# Nanobody substitutions against an MmcQ/YjbR family protein

The target is an MmcQ/YjbR family DNA-binding protein from the Terrabacteria group.

Target sequence: MSDPATARRLAASLPEAEDQSEPESLAIRLRGKLFAWSYLERVDGTGPRVPQLDVLAVQCAHEEKEALISARPDAFFTTEHYRGYPAVLVRLAEIDDDELRTLLVAAWRMRATKTMARQYADELD

Starting nanobody, numbered sequentially along the chain: QVQLVESGGGLVQAGGSLRLSCAASGFTVSKASVYWYRQAPGKEREWVAAIRRSKGKPEYADSVKGRFTISRDNAKNTVYLQMNSLKPEDTAVYYCYVIRAKFYWGQGTQVTVSA

Predicted starting complex, target first:
Amino acid sequence: MSDPATARRLAASLPEAEDQSEPESLAIRLRGKLFAWSYLERVDGTGPRVPQLDVLAVQCAHEEKEALISARPDAFFTTEHYRGYPAVLVRLAEIDDDELRTLLVAAWRMRATKTMARQYADELD
Amino acid sequence: QVQLVESGGGLVQAGGSLRLSCAASGFTVSKASVYWYRQAPGKEREWVAAIRRSKGKPEYADSVKGRFTISRDNAKNTVYLQMNSLKPEDTAVYYCYVIRAKFYWGQGTQVTVSA
Repeated sequence: MSDPATARRLAASLPEAEDQSEPESLAIRLRGKLFAWSYLERVDGTGPRVPQLDVLAVQCAHEEKEALISARPDAFFTTEHYRGYPAVLVRLAEIDDDELRTLLVAAWRMRATKTMARQYADELD
Repeated sequence: QVQLVESGGGLVQAGGSLRLSCAASGFTVSKASVYWYRQAPGKEREWVAAIRRSKGKPEYADSVKGRFTISRDNAKNTVYLQMNSLKPEDTAVYYCYVIRAKFYWGQGTQVTVSA
């Protein structure tokens, strides 16, 4: 079982990660692009967005996103707004830290150059 | 190419035992997080047991604690689930799930426990 503080620590600890989080809103970037961030939800599509600190959005390839949701719908989901976007929504209380780290490293790799991925391969194993 | 192949399932009477195996190829299970999940007909897949890389010791769902034992044999690159004192409610397809650099699921092995 994970939580927002653990998610921030794990994401921010990845090589060259840029932690731009605020107390109630996670935002972690690599090379200026988000790879992990707090999910903001509109309840009815017209209301204000409300932070969901217990839900993390993580950059994720479409095929992997579909596989995760199919296998573990208790932990992974998407919304209408995210349907075509390469990110999966994660209920932090429903996954462990090993699972979360694996997702974050994969998201990091989507933002990394080939040189960076090679340079840090041993550290990220 | 990466494969996880479960085996050891079958039909057994209540009170009996089975040992499930999950043989990995294309990657090593050493330093991996390893899990067993199961899915009964009409139900969602549920967690059964784990050896997490970060903690290293076995963990079990309450419903199987004391009856099931997860283990890892790094030399054979294989994960096991020893299932004792089996009950009809343990009937399910059992899947191994392994995390190293990516998430890997096996194809599943059927366990059927008759009354």

All structures and binding outcomes here are predictions, with no measured affinities behind them.

## 1. Binder positions 33, 99, 100 and 103

The first mutant changes S to K at position 33 in CDR1, plus I to L at 99, R to K at 100 and F to P at 103 in CDR3. Predicted binding is stronger, and this becomes the reference.

Binder K33 forms salt bridges with target D96 and D98, where serine hydrogen-bonded only to D98. Binder L99 keeps target E99 and T102 and adds L103, while the proline settles against helical target residues A67, L68 and A71. Position 100 loses its salt bridge to target D125. The pose shifts, and binder R52 switches from target D96 to D98. Lysine suits this acidic patch, but no substitution can be credited alone.

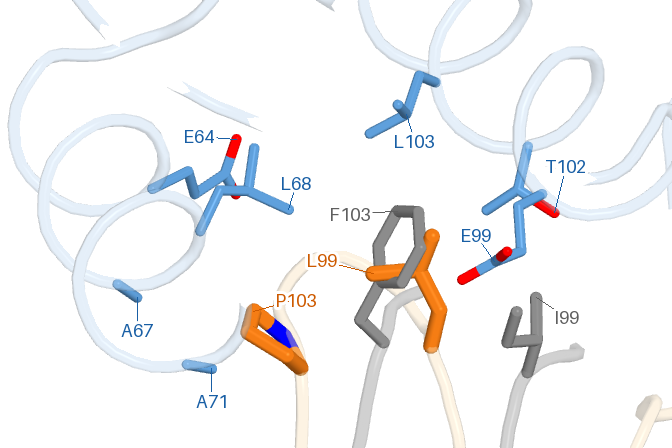
F to P at 103 and I to L at 99, with old side chains gray, new ones orange, and target residues including L68, A71 and T102 blue. These views use one predicted model apiece and draw its polar contacts as dashes; some don't hold up in repeat predictions, and the text doesn't count them.

## 2. Binder positions 33, 55, 101 and 103

Next come K to T at position 33, K to G at 55 in CDR2, A to F at 101 in CDR3 and P to A at 103. Predicted binding is much weaker.

Threonine trades the salt bridges for a hydrogen bond to target D98, and alanine only grazes target L68 and A71. The phenylalanine reaches target R109, while position 55 makes no lasting contact either way. Losing the charge at 33 is one plausible cost.

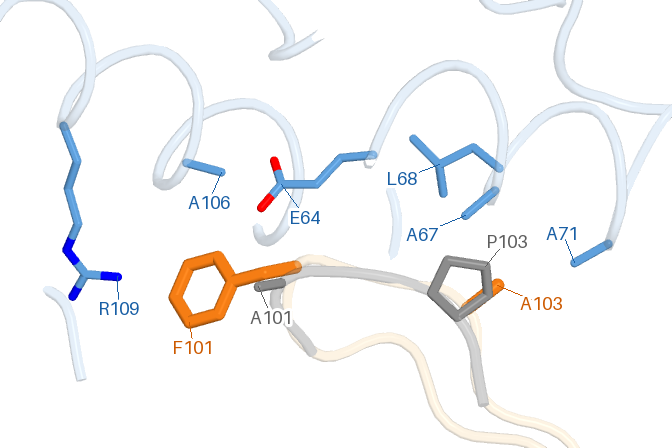
P to A at 103 and A to F at 101, near target L68, A71 and R109.

## 3. Binder position 52

Changing R to K at position 52 in CDR2 leaves predicted binding about the same, so the reference stays. The salt bridge to target D98 fades to a glancing contact. It seems dispensable here, perhaps because binder K33 also pairs with D98.

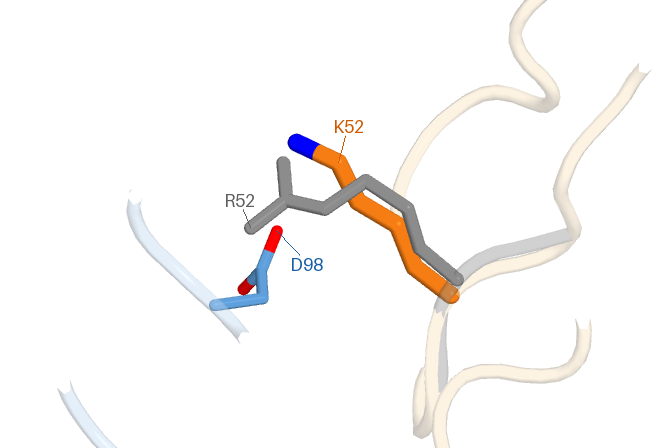
R to K at 52, beside target D98.

## 4. Binder position 99

L to M at position 99 is expected to hurt. Methionine keeps target T102 and L103 and reaches L68 and F76, but leaves target E99. Binder framework residue W105 also gains contacts, so the contacts alone do not explain the decline. Branched leucine may simply fit better than a flexible chain.

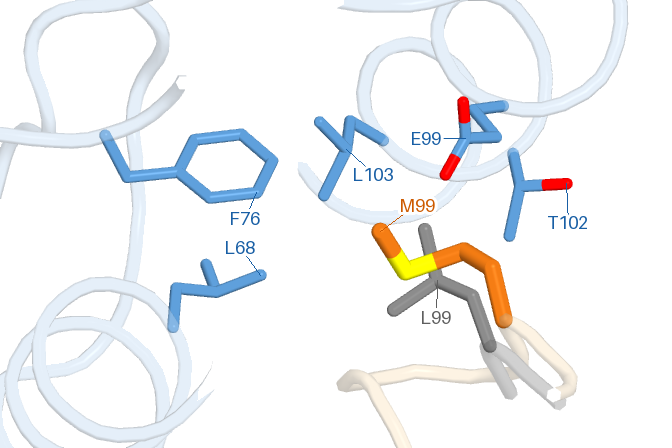
L to M at 99, among target L68, F76, E99, T102 and L103.

## 5. Binder positions 35, 53, 97 and 99

This mutant combines Y to P at position 35 (CDR1), R to A at 53 (CDR2), Y to F at 97 (CDR3) and L to V at 99. Predicted binding is far weaker.

No reliable pose emerges. In the reference, the tyrosines hydrogen-bond to target D96 and E99, and the arginine to the backbone of target D125. None of the replacement side chains can make those bonds.

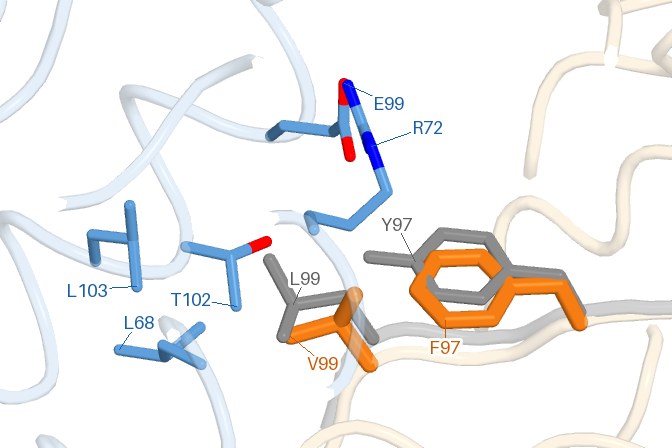
L to V at 99 and Y to F at 97, overlaid on the reference pose near target R72, E99 and L103.

## 6. Binder positions 35, 97, 101 and 102

Together, Y to F at position 35, Y to H at 97, A to V at 101 and K to D at 102 in CDR3 are expected to hurt badly.

The binder's placement is uncertain. Phenylalanine lacks the hydroxyl that bonds to target D96, and histidine may fall short of target E99. Aspartate also puts a negative charge where lysine paired with target E63.

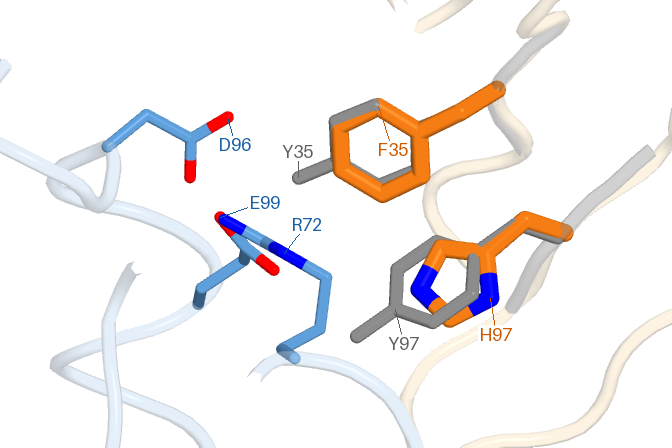
Y to F at 35 and Y to H at 97, overlaid on the reference pose near target R72, D96 and E99.

## 7. Binder positions 33, 101, 102 and 103

With K to T at position 33, A to S at 101, K to R at 102 and P to I at 103, predicted binding is again much weaker.

There is no dependable pose to inspect. Threonine cannot form salt bridges with target D96 and D98, and isoleucine adds bulk where proline meets the target helix. Either could contribute.

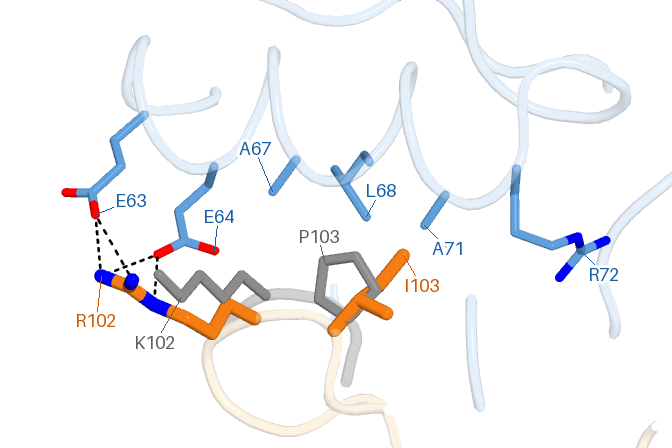
P to I at 103 and K to R at 102, near target E63, A67, L68 and A71.

## 8. Binder position 102

K to S at position 102 is expected to help, and this mutant becomes the reference.

Lysine formed a salt bridge with target E63 and lay against A67, whereas serine just brushes target E64. In the binder framework, however, Y37 gains a hydrogen bond to target R72, and W105 packs against target A71 and bonds to its backbone. The shorter side chain may let the binder seat better, outweighing the lost charge pair.

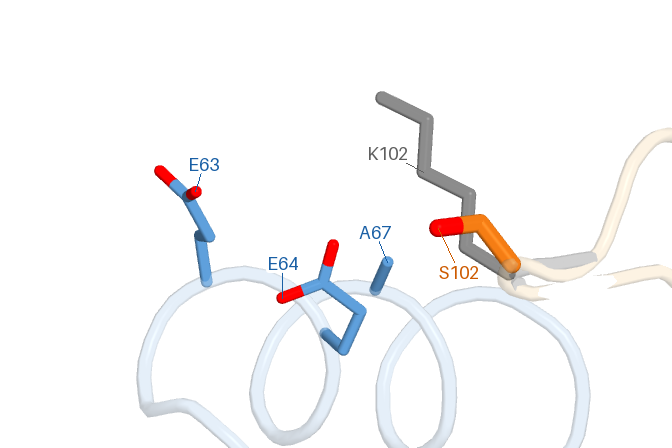
K to S at 102, beside target E63, E64 and A67.

## 9. Binder positions 35, 52, 99 and 102

The substitutions are Y to N at position 35, R to K at 52, L to Y at 99 and S to F at 102. Predicted binding is far weaker.

No convincing complex forms. Asparagine gives up the ring that rests on target D96 and E99, and the new aromatics may crowd the target helices. Lysine at 52 was neutral alone, making it a less likely cause.

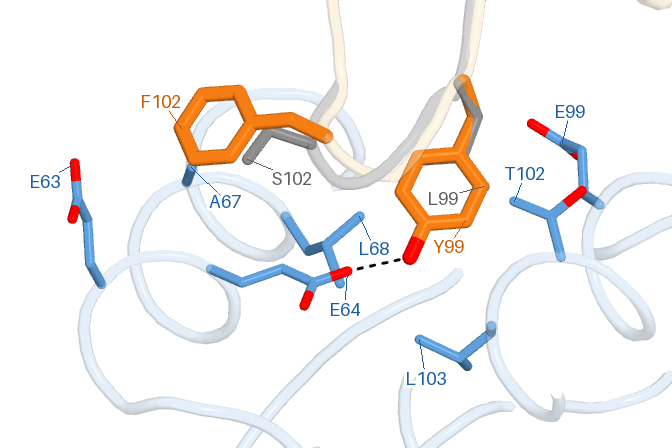
L to Y at 99 and S to F at 102, near target E64, L68, T102 and L103.

## 10. Binder positions 33, 35, 59 and 97

Here K to L at position 33 and Y to L at 35 join E to N at 59 in CDR2 and Y to H at 97. The combination is expected to hurt severely.

The pose is unresolved. Asparagine removes a negative charge close to target D96 and D98, but the leucines can neither pair with nor hydrogen-bond to those aspartates. That loss may outweigh any relief from repulsion.

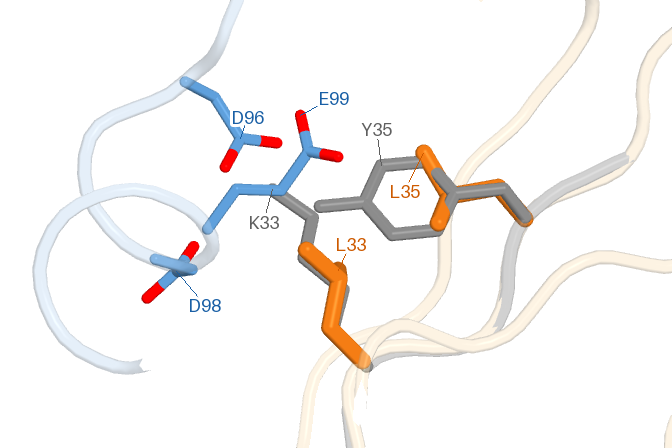
K to L at 33 and Y to L at 35, overlaid on the reference pose near target D96, D98 and E99.

## 11. Binder position 103

P to I at position 103, on its own, makes predicted binding much weaker. Isoleucine keeps target L68 and A71, leaves A67 and reaches R72 and F76. Binder Y37 loses its bond to target R72, and binder W105 its hold on A71. The extra bulk may prop the framework away from the helix.

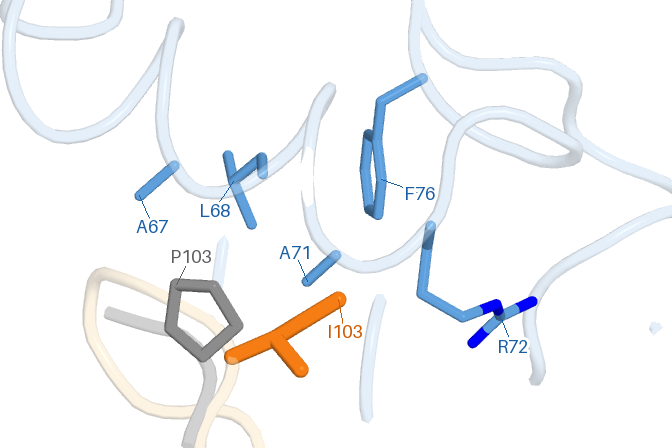
P to I at 103, among target A67, L68, A71, R72 and F76.

## 12. Binder positions 35, 52, 99 and 102

This mutant carries Y to F at position 35, R to S at 52, L to I at 99 and S to G at 102. Predicted binding is far weaker.

The binder finds no trustworthy pose. The hydroxyl facing target D96 and the charge facing D98 both disappear, and glycine may loosen CDR3. Their effects cannot be separated.

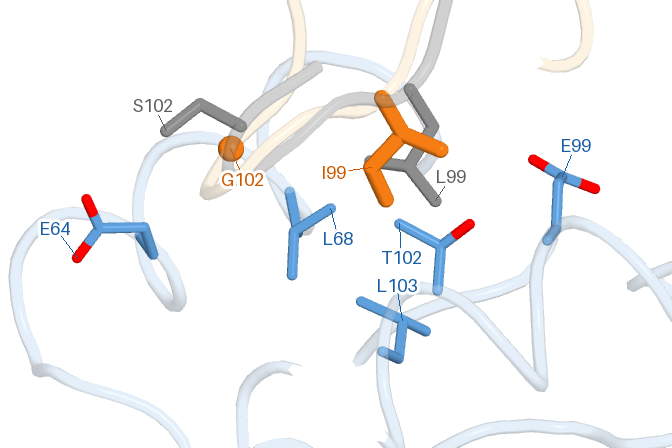
L to I at 99 and S to G at 102, near target E64, L68, T102 and L103.

## 13. Binder position 101

A to S at position 101 is expected to make little difference, and the reference is kept. Both side chains only skim target E64, and the new hydroxyl forms no hydrogen bond to it.

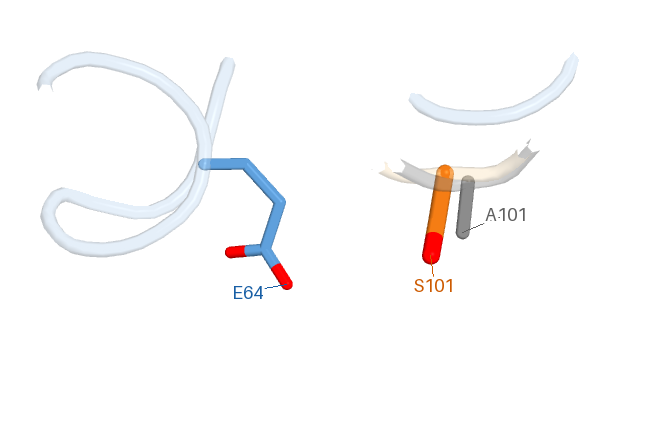
A to S at 101, beside target E64.

## 14. Binder position 99

After L to F at position 99, predicted binding is much weaker. The ring keeps target E99 and T102 but exchanges target L103 for L68. Binder Y37, P103 and W105 lose contacts with target R72, A67 and A71, respectively. As with methionine, a shape other than leucine's seems to fit poorly between the helices.

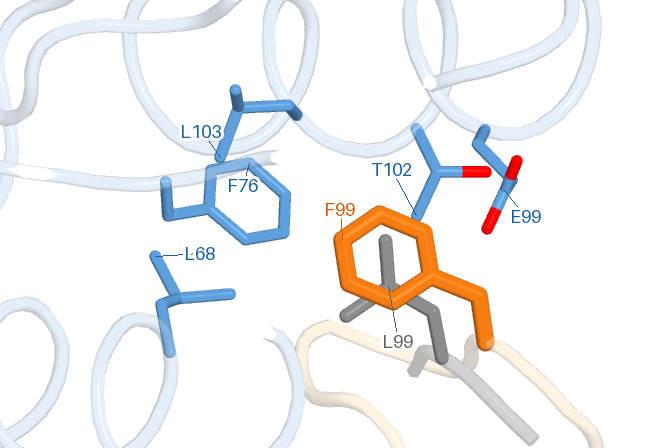
L to F at 99, among target L68, F76, E99, T102 and L103.

## 15. Binder positions 58, 100, 101 and 103

The next mutant has P to T at position 58 in CDR2, K to R at 100, A to S at 101 and P to A at 103. Predicted binding is stronger, making it the reference.

Binder S101 now hydrogen-bonds to target E64, and binder S102 to that residue's backbone. Binder L99 reaches target F76, and K31 in CDR1 gains a salt bridge to target D125, although binder Y37 loses its bond to R72. Positions 100 and 103 make only light contact, and 58 has no steady partner. Serine at 101 was neutral alone, so the gain seems to need other substitutions, perhaps alanine at 103 letting the loop relax.

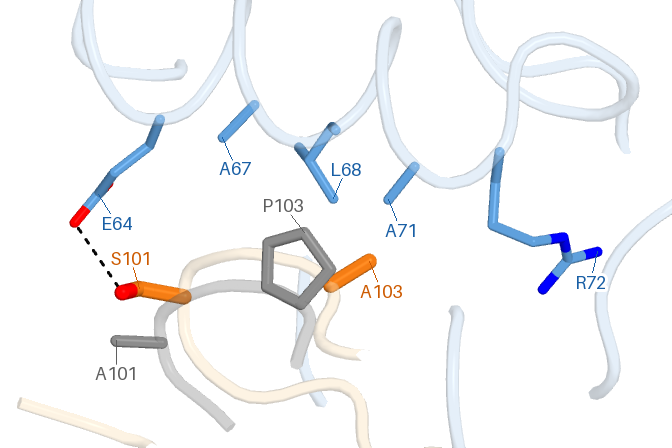
P to A at 103 and A to S at 101, near target E64, L68, A71 and R72.

## 16. Binder positions 31, 97, 101 and 102

Combining K to N at position 31, Y to W at 97, S to H at 101 and S to K at 102 is expected to hurt greatly.

No pose is credible. Asparagine forfeits the charge facing target D125, and tryptophan lacks the hydroxyl of a tyrosine that bonds to target R72 and E99. Larger residues at 101 and 102 may also disrupt the bonds around target E64.

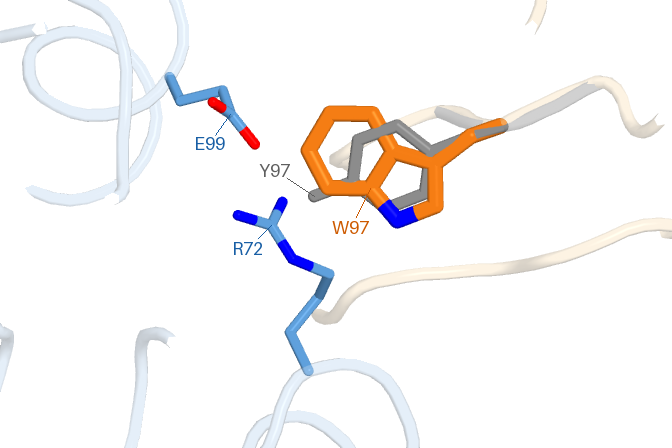
Y to W at 97, overlaid on the reference pose near target R72 and E99.

## 17. Binder positions 35, 52, 100 and 101

With Y to S at position 35, R to Q at 52, R to L at 100 and S to A at 101, predicted binding is far weaker.

Serine at 35 has no stable contact, abandoning target D96 and E99. Glutamine reduces the salt bridge with target D98 to a hydrogen bond, alanine loses the bond to target E64, and leucine only grazes the target. Binder K33 and L99 also lose some packing. Removing the tyrosine is a plausible contributor.

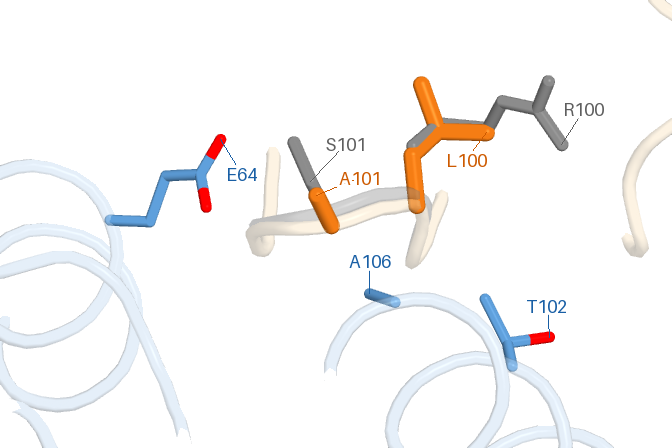
S to A at 101 and R to L at 100, near target E64, T102 and A106.

## 18. Binder position 102

S to Y at position 102 is expected to hurt. Tyrosine bonds to target E63 and lies against E63, E64 and A67, but gives up serine's hydrogen bonds to the backbone of target E64 and L68. Binder K31 loses its salt bridge, and binder L99 loses target F76. Like lysine, a long side chain may reach E63 at the expense of overall fit.

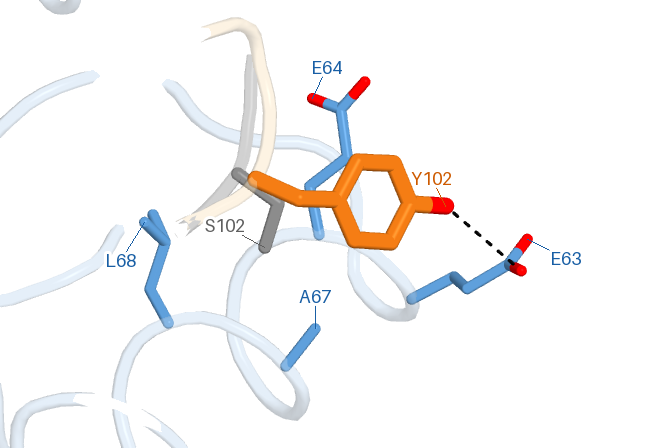
S to Y at 102, beside target E63, E64, A67 and L68.

## What the predictions favor

The best design is mutant 15, which builds on mutants 1 and 8. Its modelled interface is confident, and its predicted binding is far stronger than that of the starting nanobody.

Final sequence: QVQLVESGGGLVQAGGSLRLSCAASGFTVSKAKVYWYRQAPGKEREWVAAIRRSKGKTEYADSVKGRFTISRDNAKNTVYLQMNSLKPEDTAVYYCYVLRSSAYWGQGTQVTVSA

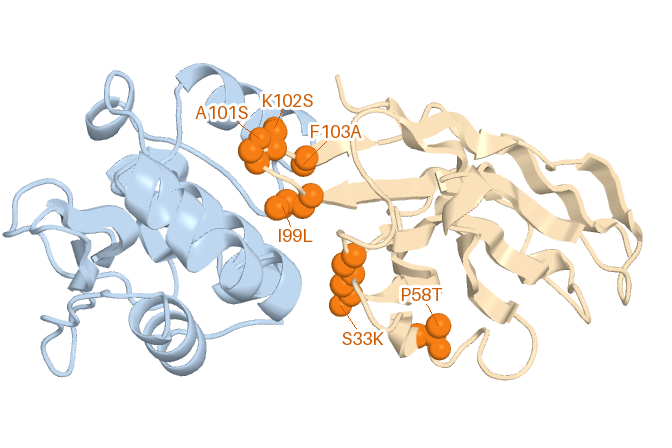
The whole final complex, with the target pale blue, the binder pale orange and side chains that differ from the start as orange spheres.

The predictions favor positive and hydrogen-bonding side chains against the target's acidic residues. Binder K33 pairs with target D96 and D98, and binder K31 with target D125, while position 52 tolerates arginine or lysine. Binder Y35 bonds to target D96, and binder Y97 to target R72 and E99. Every mutant replacing either tyrosine has much weaker predicted binding, though neither is tested alone.

Against the target's helices, shape appears to matter most. Leucine is favored at binder position 99, packing against target F76, E99, T102 and L103, with binder W105 resting on target A71 and R72. Small residues suit the rest of this stretch: serine at binder positions 101 and 102 for hydrogen bonds around target E64, and alanine or proline at 103.

The substitutions most clearly to avoid are methionine or phenylalanine at binder position 99, lysine or tyrosine at 102, and isoleucine at 103. Each touches target residues that the favored side chain does not, yet predicted binding is weaker.